Side-chain substitutions in a minibinder against an IS110-family transposase

The target was a Pseudomonadota protein containing the IS116/IS110/IS902 transposase C-terminal domain, and the sequence used may represent a single domain.

Target sequence: MRFESAEKSPLLLALCCTLRSLAKRWQALAEELTQLDELLDNLTQEYAGSLRRQFGVDPQTAAILLAVAGDNPERLKNEAAHASLCGVNPLPVSSGKTIRYRLNRGGSREANNALWTIVLVRMRSDPRTKVYVQRRTGEGLSTKEILRCLERYIVRELYPLILTDLGRAQLRPLK

Starting 68-residue binder: DRDAQRVALARALLVIILVRAVVRLELADASPGDDGGRRRRRRVFRDSRRRIAFARRMLRRLRRRLAQ

Predicted complex (target, then binder):
Amino acid sequence: MRFESAEKSPLLLALCCTLRSLAKRWQALAEELTQLDELLDNLTQEYAGSLRRQFGVDPQTAAILLAVAGDNPERLKNEAAHASLCGVNPLPVSSGKTIRYRLNRGGSREANNALWTIVLVRMRSDPRTKVYVQRRTGEGLSTKEILRCLERYIVRELYPLILTDLGRAQLRPLK
Amino acid sequence: DRDAQRVALARALLVIILVRAVVRLELADASPGDDGGRRRRRRVFRDSRRRIAFARRMLRRLRRRLAQ
Repeated sequence: MRFESAEKSPLLLALCCTLRSLAKRWQALAEELTQLDELLDNLTQEYAGSLRRQFGVDPQTAAILLAVAGDNPERLKNEAAHASLCGVNPLPVSSGKTIRYRLNRGGSREANNALWTIVLVRMRSDPRTKVYVQRRTGEGLSTKEILRCLERYIVRELYPLILTDLGRAQLRPLK
Repeated sequence: DRDAQRVALARALLVIILVRAVVRLELADASPGDDGGRRRRRRVFRDSRRRIAFARRMLRRLRRRLAQ
């Protein structure tokens, strides 16, 4: 079938117009997503600067961590409470299933997912983290055990930074 | 006062996260010819729906606190 005959068929013309309209909508959505990413980047640089300077923390991750922490001020009273909010708990080691069920202890799934994203980026791209993984592997730890250790170290590292960024959050005074 | 500022910042971030997740969902849905990314598109759909639900829950909680 030849598409150069489309103008003689009302059905084919309608199909072409519809597909062109969908393509335009796709382009508009892509532009909007870019603008939203820039907005998050700017806001997290301004209000989550301490978090954003950490390796593996991007605008999405910083925004989620800051929003979850800000909505749960009672869980920021100490490092352990914040770790629990992020779904990172010291649990008896028996199997890998303990890690999967920490979310059922009142932790935020989205905060945990954000933290996990940072772990993965650091394992892939951070030389310091690669050296750490290499060392712990030589000590006999499994990959799952090492990932759990990384998650705990990172959440402890982020806790004071989250307090700093939340403490410096200065929006216009409410009237 | 400090708590009010923290809530306002959290609310702004959550609204942006919500709108971004909606746009990502619509973009994935509006991509008619991408057969090579079916697994990736399904993951984007799932992740976006989860993030929308999260942001809506958090915004409802923040609205109740501000109404106090």

All structures and outcomes here were computed, and experiments might show something different.

The binder lay against the target with two helices. Along helix 1, its L9, L13, L14, I16, I17, V19, V23 and L27 covered a largely hydrophobic surface that included target W26, L29, L33, L36, L39, L40, L43, Y47, A63 and A67. Binder R20 and E26 formed salt bridges with target D37 and R25. Helix 2 set F54 and M58 against target V68, while its arginines paired with target D71, E74 and E110. Each mutant was compared with the baseline, the best design up to that point.

With R to N at position 61, the binder was predicted to hold the target about as tightly as before. This helix 2 arginine had paired with target D71, which the shorter, neutral asparagine only grazed. Binder R65 also paired with D71, perhaps making the lost salt bridge redundant. The baseline was kept.

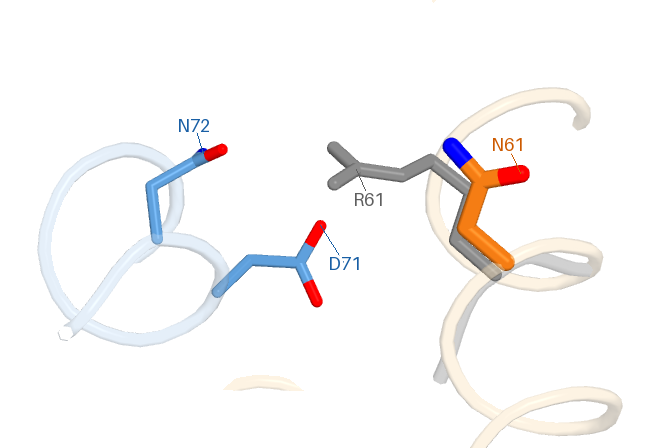
R to N at position 61 beside target D71 and N72, with the old side chain gray, the new one orange and target residues blue. Here and below, any dashes link polar atoms that lie close in one sampled model; the discussion ignores those that don't recur across predictions.

The next substitution was R to S at position 51, and the computed outcome was essentially no change. Arginine had reached from helix 2 to hydrogen-bond with target Q60, rest against I64 and form a salt bridge with E110. Serine kept only a faint touch on Q60, suggesting that those contacts contributed little overall. R51 stayed in the baseline.

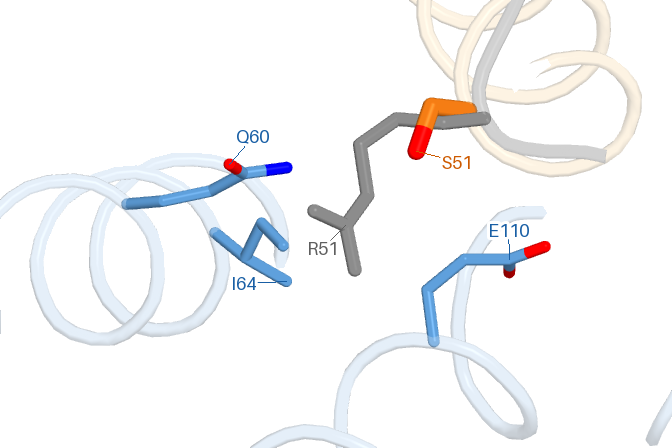
R to S at position 51, with target Q60, I64 and E110.

R to M at position 20 was likely a setback for binding. Methionine, in the middle of helix 1, still lay against target L33 and Q60 and also touched L36 and D37, but it could not reproduce arginine's salt bridge with D37. Nonpolar contact was apparently a poor exchange for that charge pair, and R20 was retained.

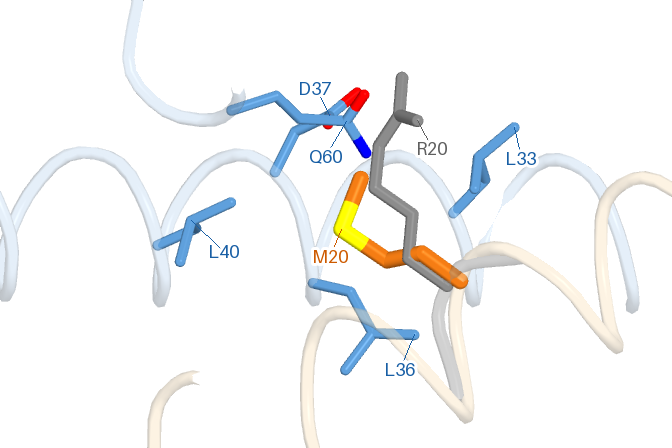
R to M at position 20, with target L33, L36, D37, L40 and Q60.

The model suggested that A to Y at position 4 left affinity about where it was. Neither residue made lasting contact with the target from this spot near the start of helix 1, so the aromatic ring seemed to have nothing to bury itself against. It was not adopted.

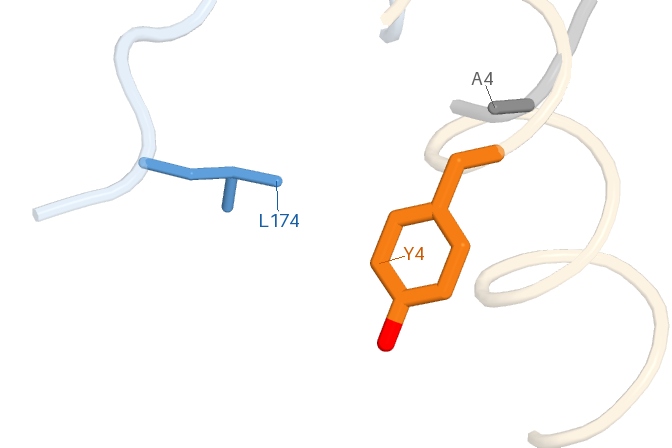
A to Y at position 4, with target L174.

Given A to L at position 30, the binder became a tighter partner in the prediction. Alanine, at the far end of helix 1, had only brushed target L22 and W26. Leucine reached far enough to settle against R25 and W26, plausibly covering the tryptophan ring and the nonpolar stem of the arginine. This mutant became the baseline.

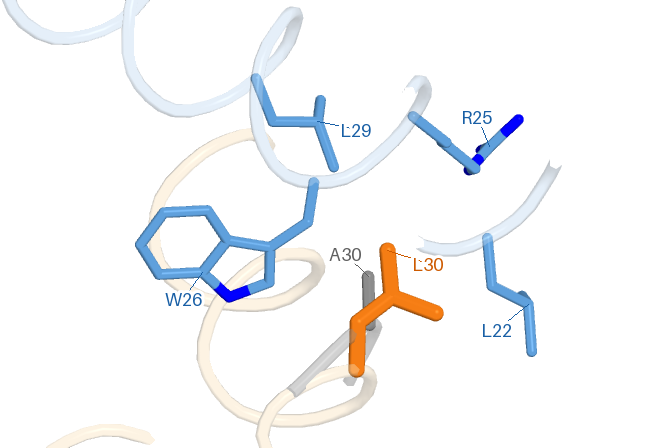
A to L at position 30, with target L22, R25, W26 and L29.

Changing L to M at position 27 brought no real change in modelled binding. Both side chains sat among target W26, L29, A30 and L33, a patch that seemed to accept either a branched or a flexible hydrophobic residue of this size. The baseline kept leucine.

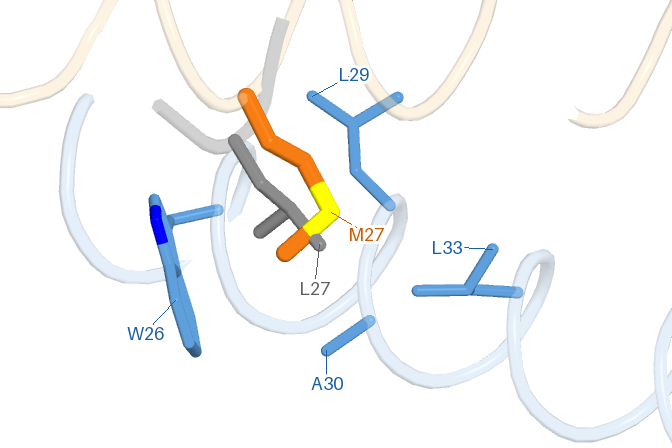
L to M at position 27, with target W26, L29, A30 and L33.

F to L at position 54 was predicted to be a major setback. From helix 2, phenylalanine had spanned target I64, V68 and E110, whereas leucine lost V68. Binder R51 also lost its salt bridge with E110, and new contacts from binder L9 and L13 to target L66 and A67 did not compensate. Since the serine mutant at 51 had tolerated losing that bridge, the missing ring was the likelier cause. F54 stayed.

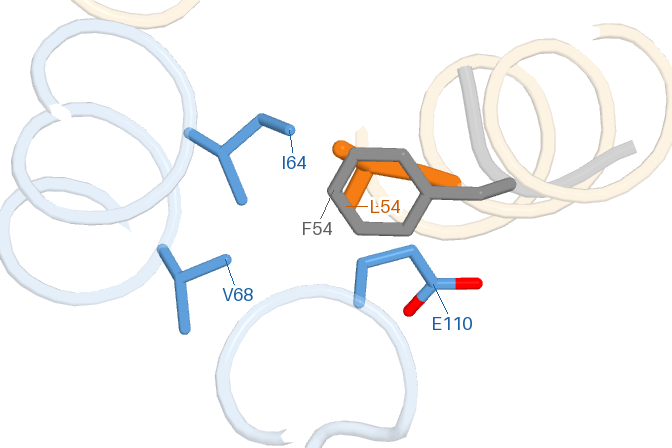
F to L at position 54, with target I64, V68 and E110.

According to the model, L to M at position 13 raised affinity. Leucine had touched target L43 and A63, while methionine kept A63 and traded L43 for L40 and L66. Binder I16 gained target L36, although binder I17 and M58 each lost a contact and R65 lost its hydrogen bond to the backbone of target D71. The flexible chain may have fitted this hydrophobic stretch better, but the mixed contact changes did not settle why. M13 joined the baseline.

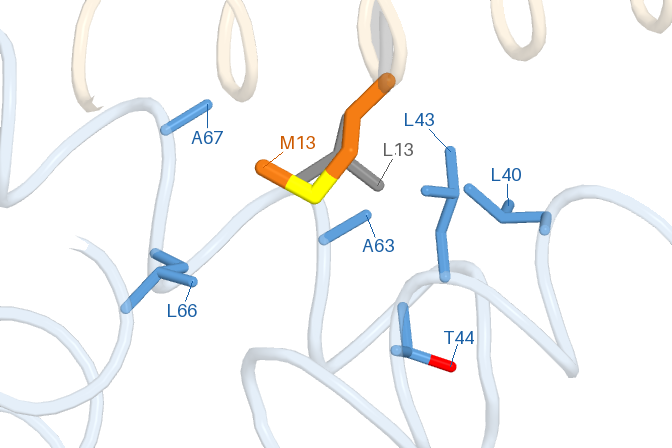
L to M at position 13, with target L40, L43, T44, A63, L66 and A67.

A mutant combining R to M at position 6, L to Q at position 27, L to T at position 30 and F to T at position 54 was predicted to be a far looser partner. The original residues had touched target Q170 from position 6, W26 and L29 from 27, R25 and W26 from 30, and I64, V68 and E110 from 54. The mutant could not be placed reliably, so its contacts were unknown. Making three hydrophobic contact residues polar was a plausible cause, though no single substitution could be blamed. None was kept.

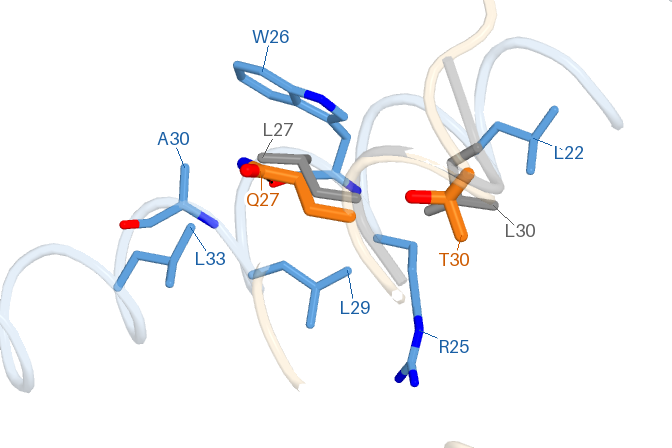
L to Q at position 27 and L to T at position 30, with target L22, R25, W26, L29, A30 and L33.

Another mutant carried R to P at position 2, Q to N at position 5, A to R at position 12 and L to M at position 27, and its computed binding improved. Proline kept arginine's contact with target Q170. Where glutamine had only skimmed the target's C-terminal region, N5 hydrogen-bonded to the Q170 backbone and lay against Q170, R172 and P173. Alanine had scarcely reached target L43, but the long R12 side chain rested on both L43 and L174. M27 added target A30 and L33 to the W26 and L29 that leucine touched in this baseline.

Elsewhere, binder R6 gained contact with target G70 and L166, including a hydrogen bond to the G70 backbone, while binder M13 lost target L66 and R20 lost L36. Closer engagement of the target's tail may have helped, especially as M27 alone had been neutral in an earlier baseline, but credit could not be divided. All four were carried forward.

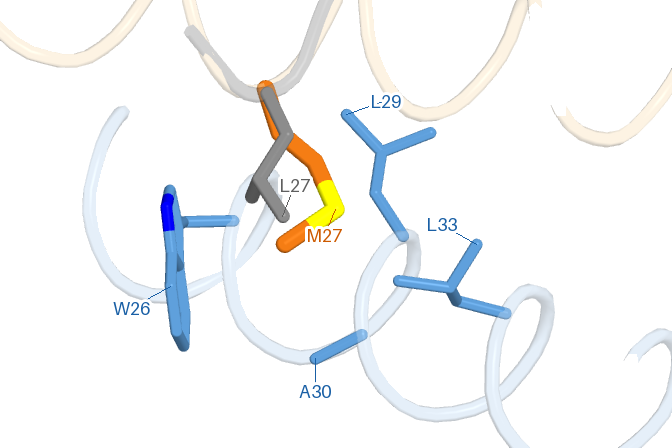
L to M at position 27, one of this mutant's substitutions, with target W26, L29, A30 and L33.

D to E at position 29 was likely a wash. Neither acidic residue engaged the target steadily from this helix 1 position. Binder M13 regained target L66 without evident benefit, and the baseline stood.

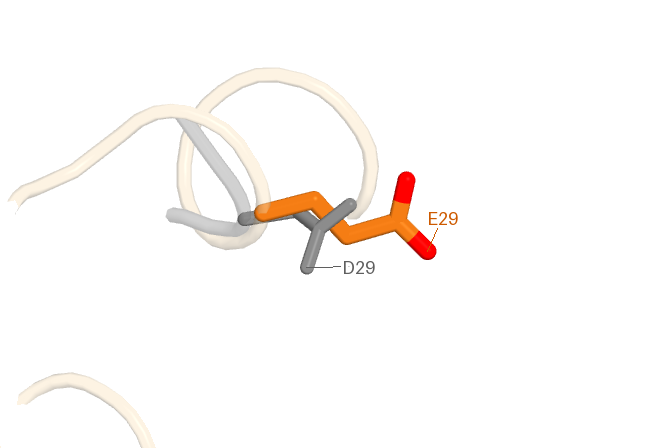
D to E at position 29, with no target residue close enough to draw.

The model put affinity at about the same level after A to M at position 10. Alanine had just reached target A67, whereas methionine extended from helix 1 across A67, G70 and D71. Binder L9 and M13 gained target L43, R6 swapped packing on G70 for Q170, and R20 lost packing against D37. These shifts may have cancelled out, and A10 was kept.

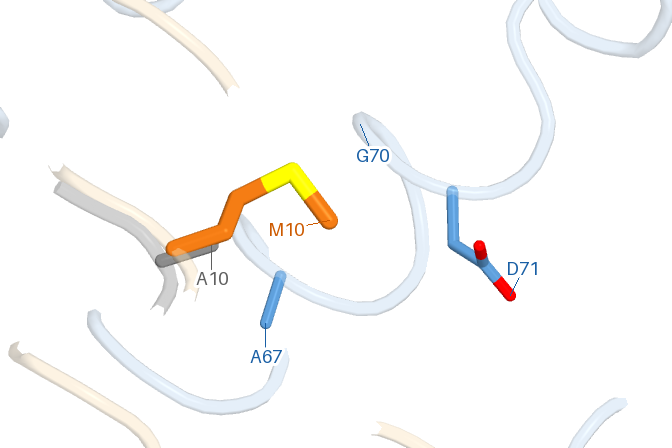
A to M at position 10, with target A67, G70 and D71.

With V to T at position 15, the target was expected to find the binder much the same partner. Threonine introduced a hydroxyl with little change in shape, at a helix 1 position where neither residue had a persistent target contact. The baseline did not change.

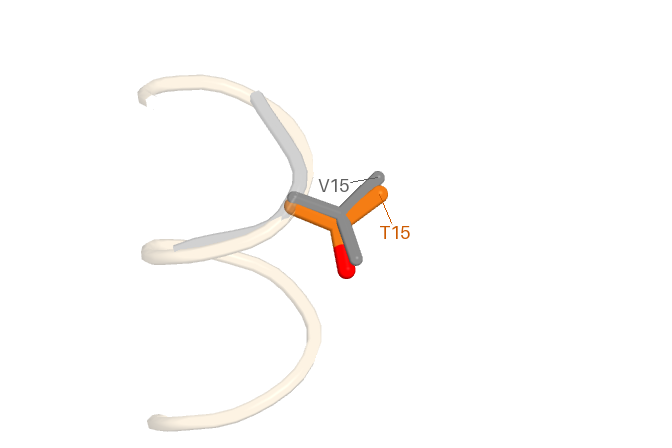
V to T at position 15, with no target residue close enough to draw.

Substituting R to Q at position 6 made no appreciable difference to predicted binding. Glutamine stayed against target G70 but gave up arginine's hydrogen bond to that backbone and its contact with L166. Binder R65 lost its backbone hydrogen bond to target D71, while binder L9 and M13 gained hydrophobic contacts. The G70 hydrogen bond therefore looked dispensable, though R6 remained in the baseline.

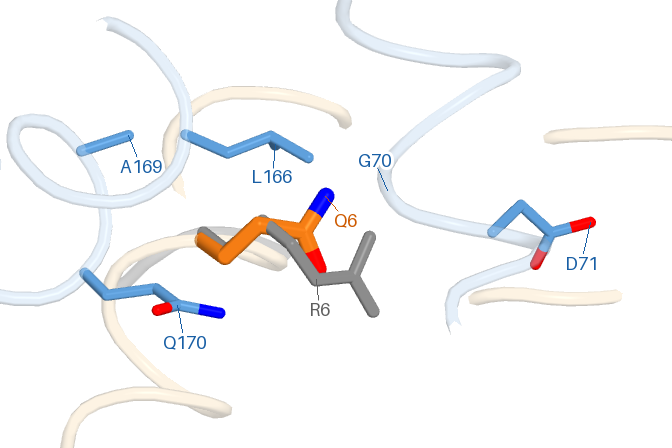
R to Q at position 6, with target G70, D71, L166, A169 and Q170.

D to G at position 1 was probably neutral for modelled binding. Aspartate at the binder's N-terminus had no stable target contact, and glycine came only lightly against target Q170. Binder L9 and M13 picked up target L43, and M13 also L66, again without a clear gain. D1 was kept.

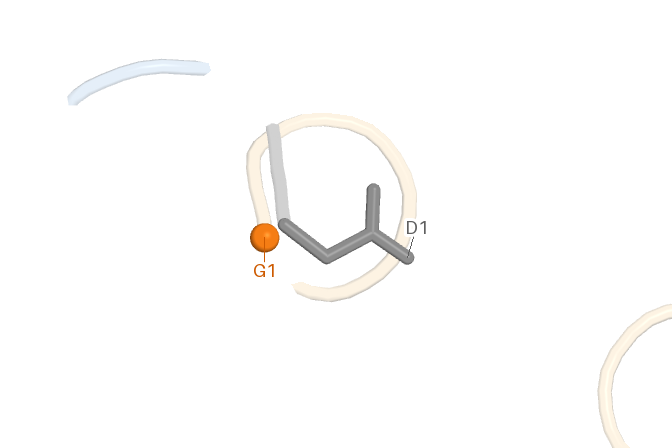
D to G at position 1, with no target residue close enough to draw.

The model suggested that I to R at position 16 left affinity far lower than before. Isoleucine had nestled among target L36, L39 and L40, and the mutant yielded no trustworthy bound arrangement. A long, charged side chain was presumably hard to accommodate among these leucines. I16 was retained.

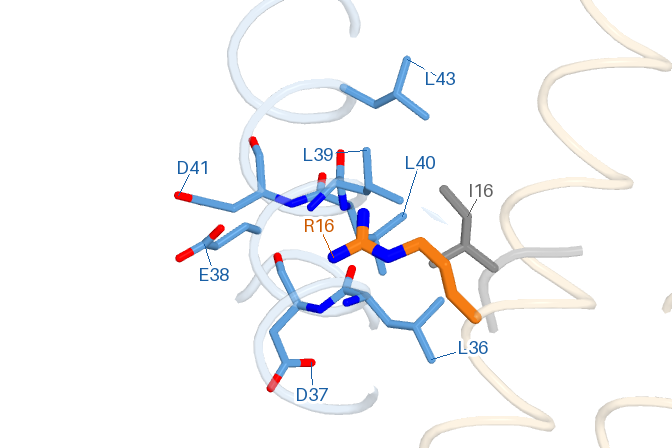
I to R at position 16, with the mutant overlaid on the earlier design's pose beside target L36, D37, L39, L40 and L43.

The best design overall carried P2, N5, R12, M13, M27 and L30 in place of the starting residues. It was predicted to bind far better than the start, with a confidently modelled interface.

Final sequence: DPDANRVALARRMLVIILVRAVVRLEMADLSPGDDGGRRRRRRVFRDSRRRIAFARRMLRRLRRRLAQ

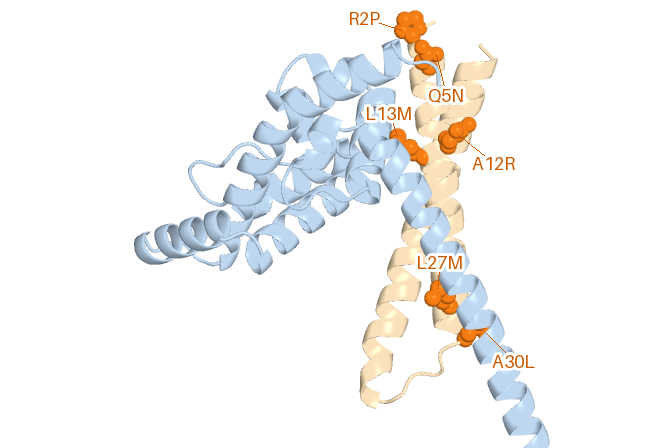
The final complex, with the target pale blue, the binder pale orange and side chains that differ from the start as orange spheres.

Taken together, the predictions favored a hydrophobic face along helix 1: methionine at binder position 13 against target L40 and A63, isoleucine at 16 among L36, L39 and L40, leucine or methionine at 27 near W26 and L29, and leucine at 30 against R25 and W26. They also favored a positive charge at 20 to pair with target D37, and phenylalanine's broad ring at 54 over I64, V68 and E110. N5 and R12 engaged the target's tail, but were supported only as part of a group with P2 and M27.

The predictions argued against arginine at 16, trading the charge at 20 for a nonpolar chain, shrinking F54, or making several hydrophobic contact residues polar together. They tolerated losing the arginine at 6, 51 or 61 singly, and offered no reward for the added bulk at 10 or the substitutions tried at 1, 4, 15 and 29, which had little or no contact with the target.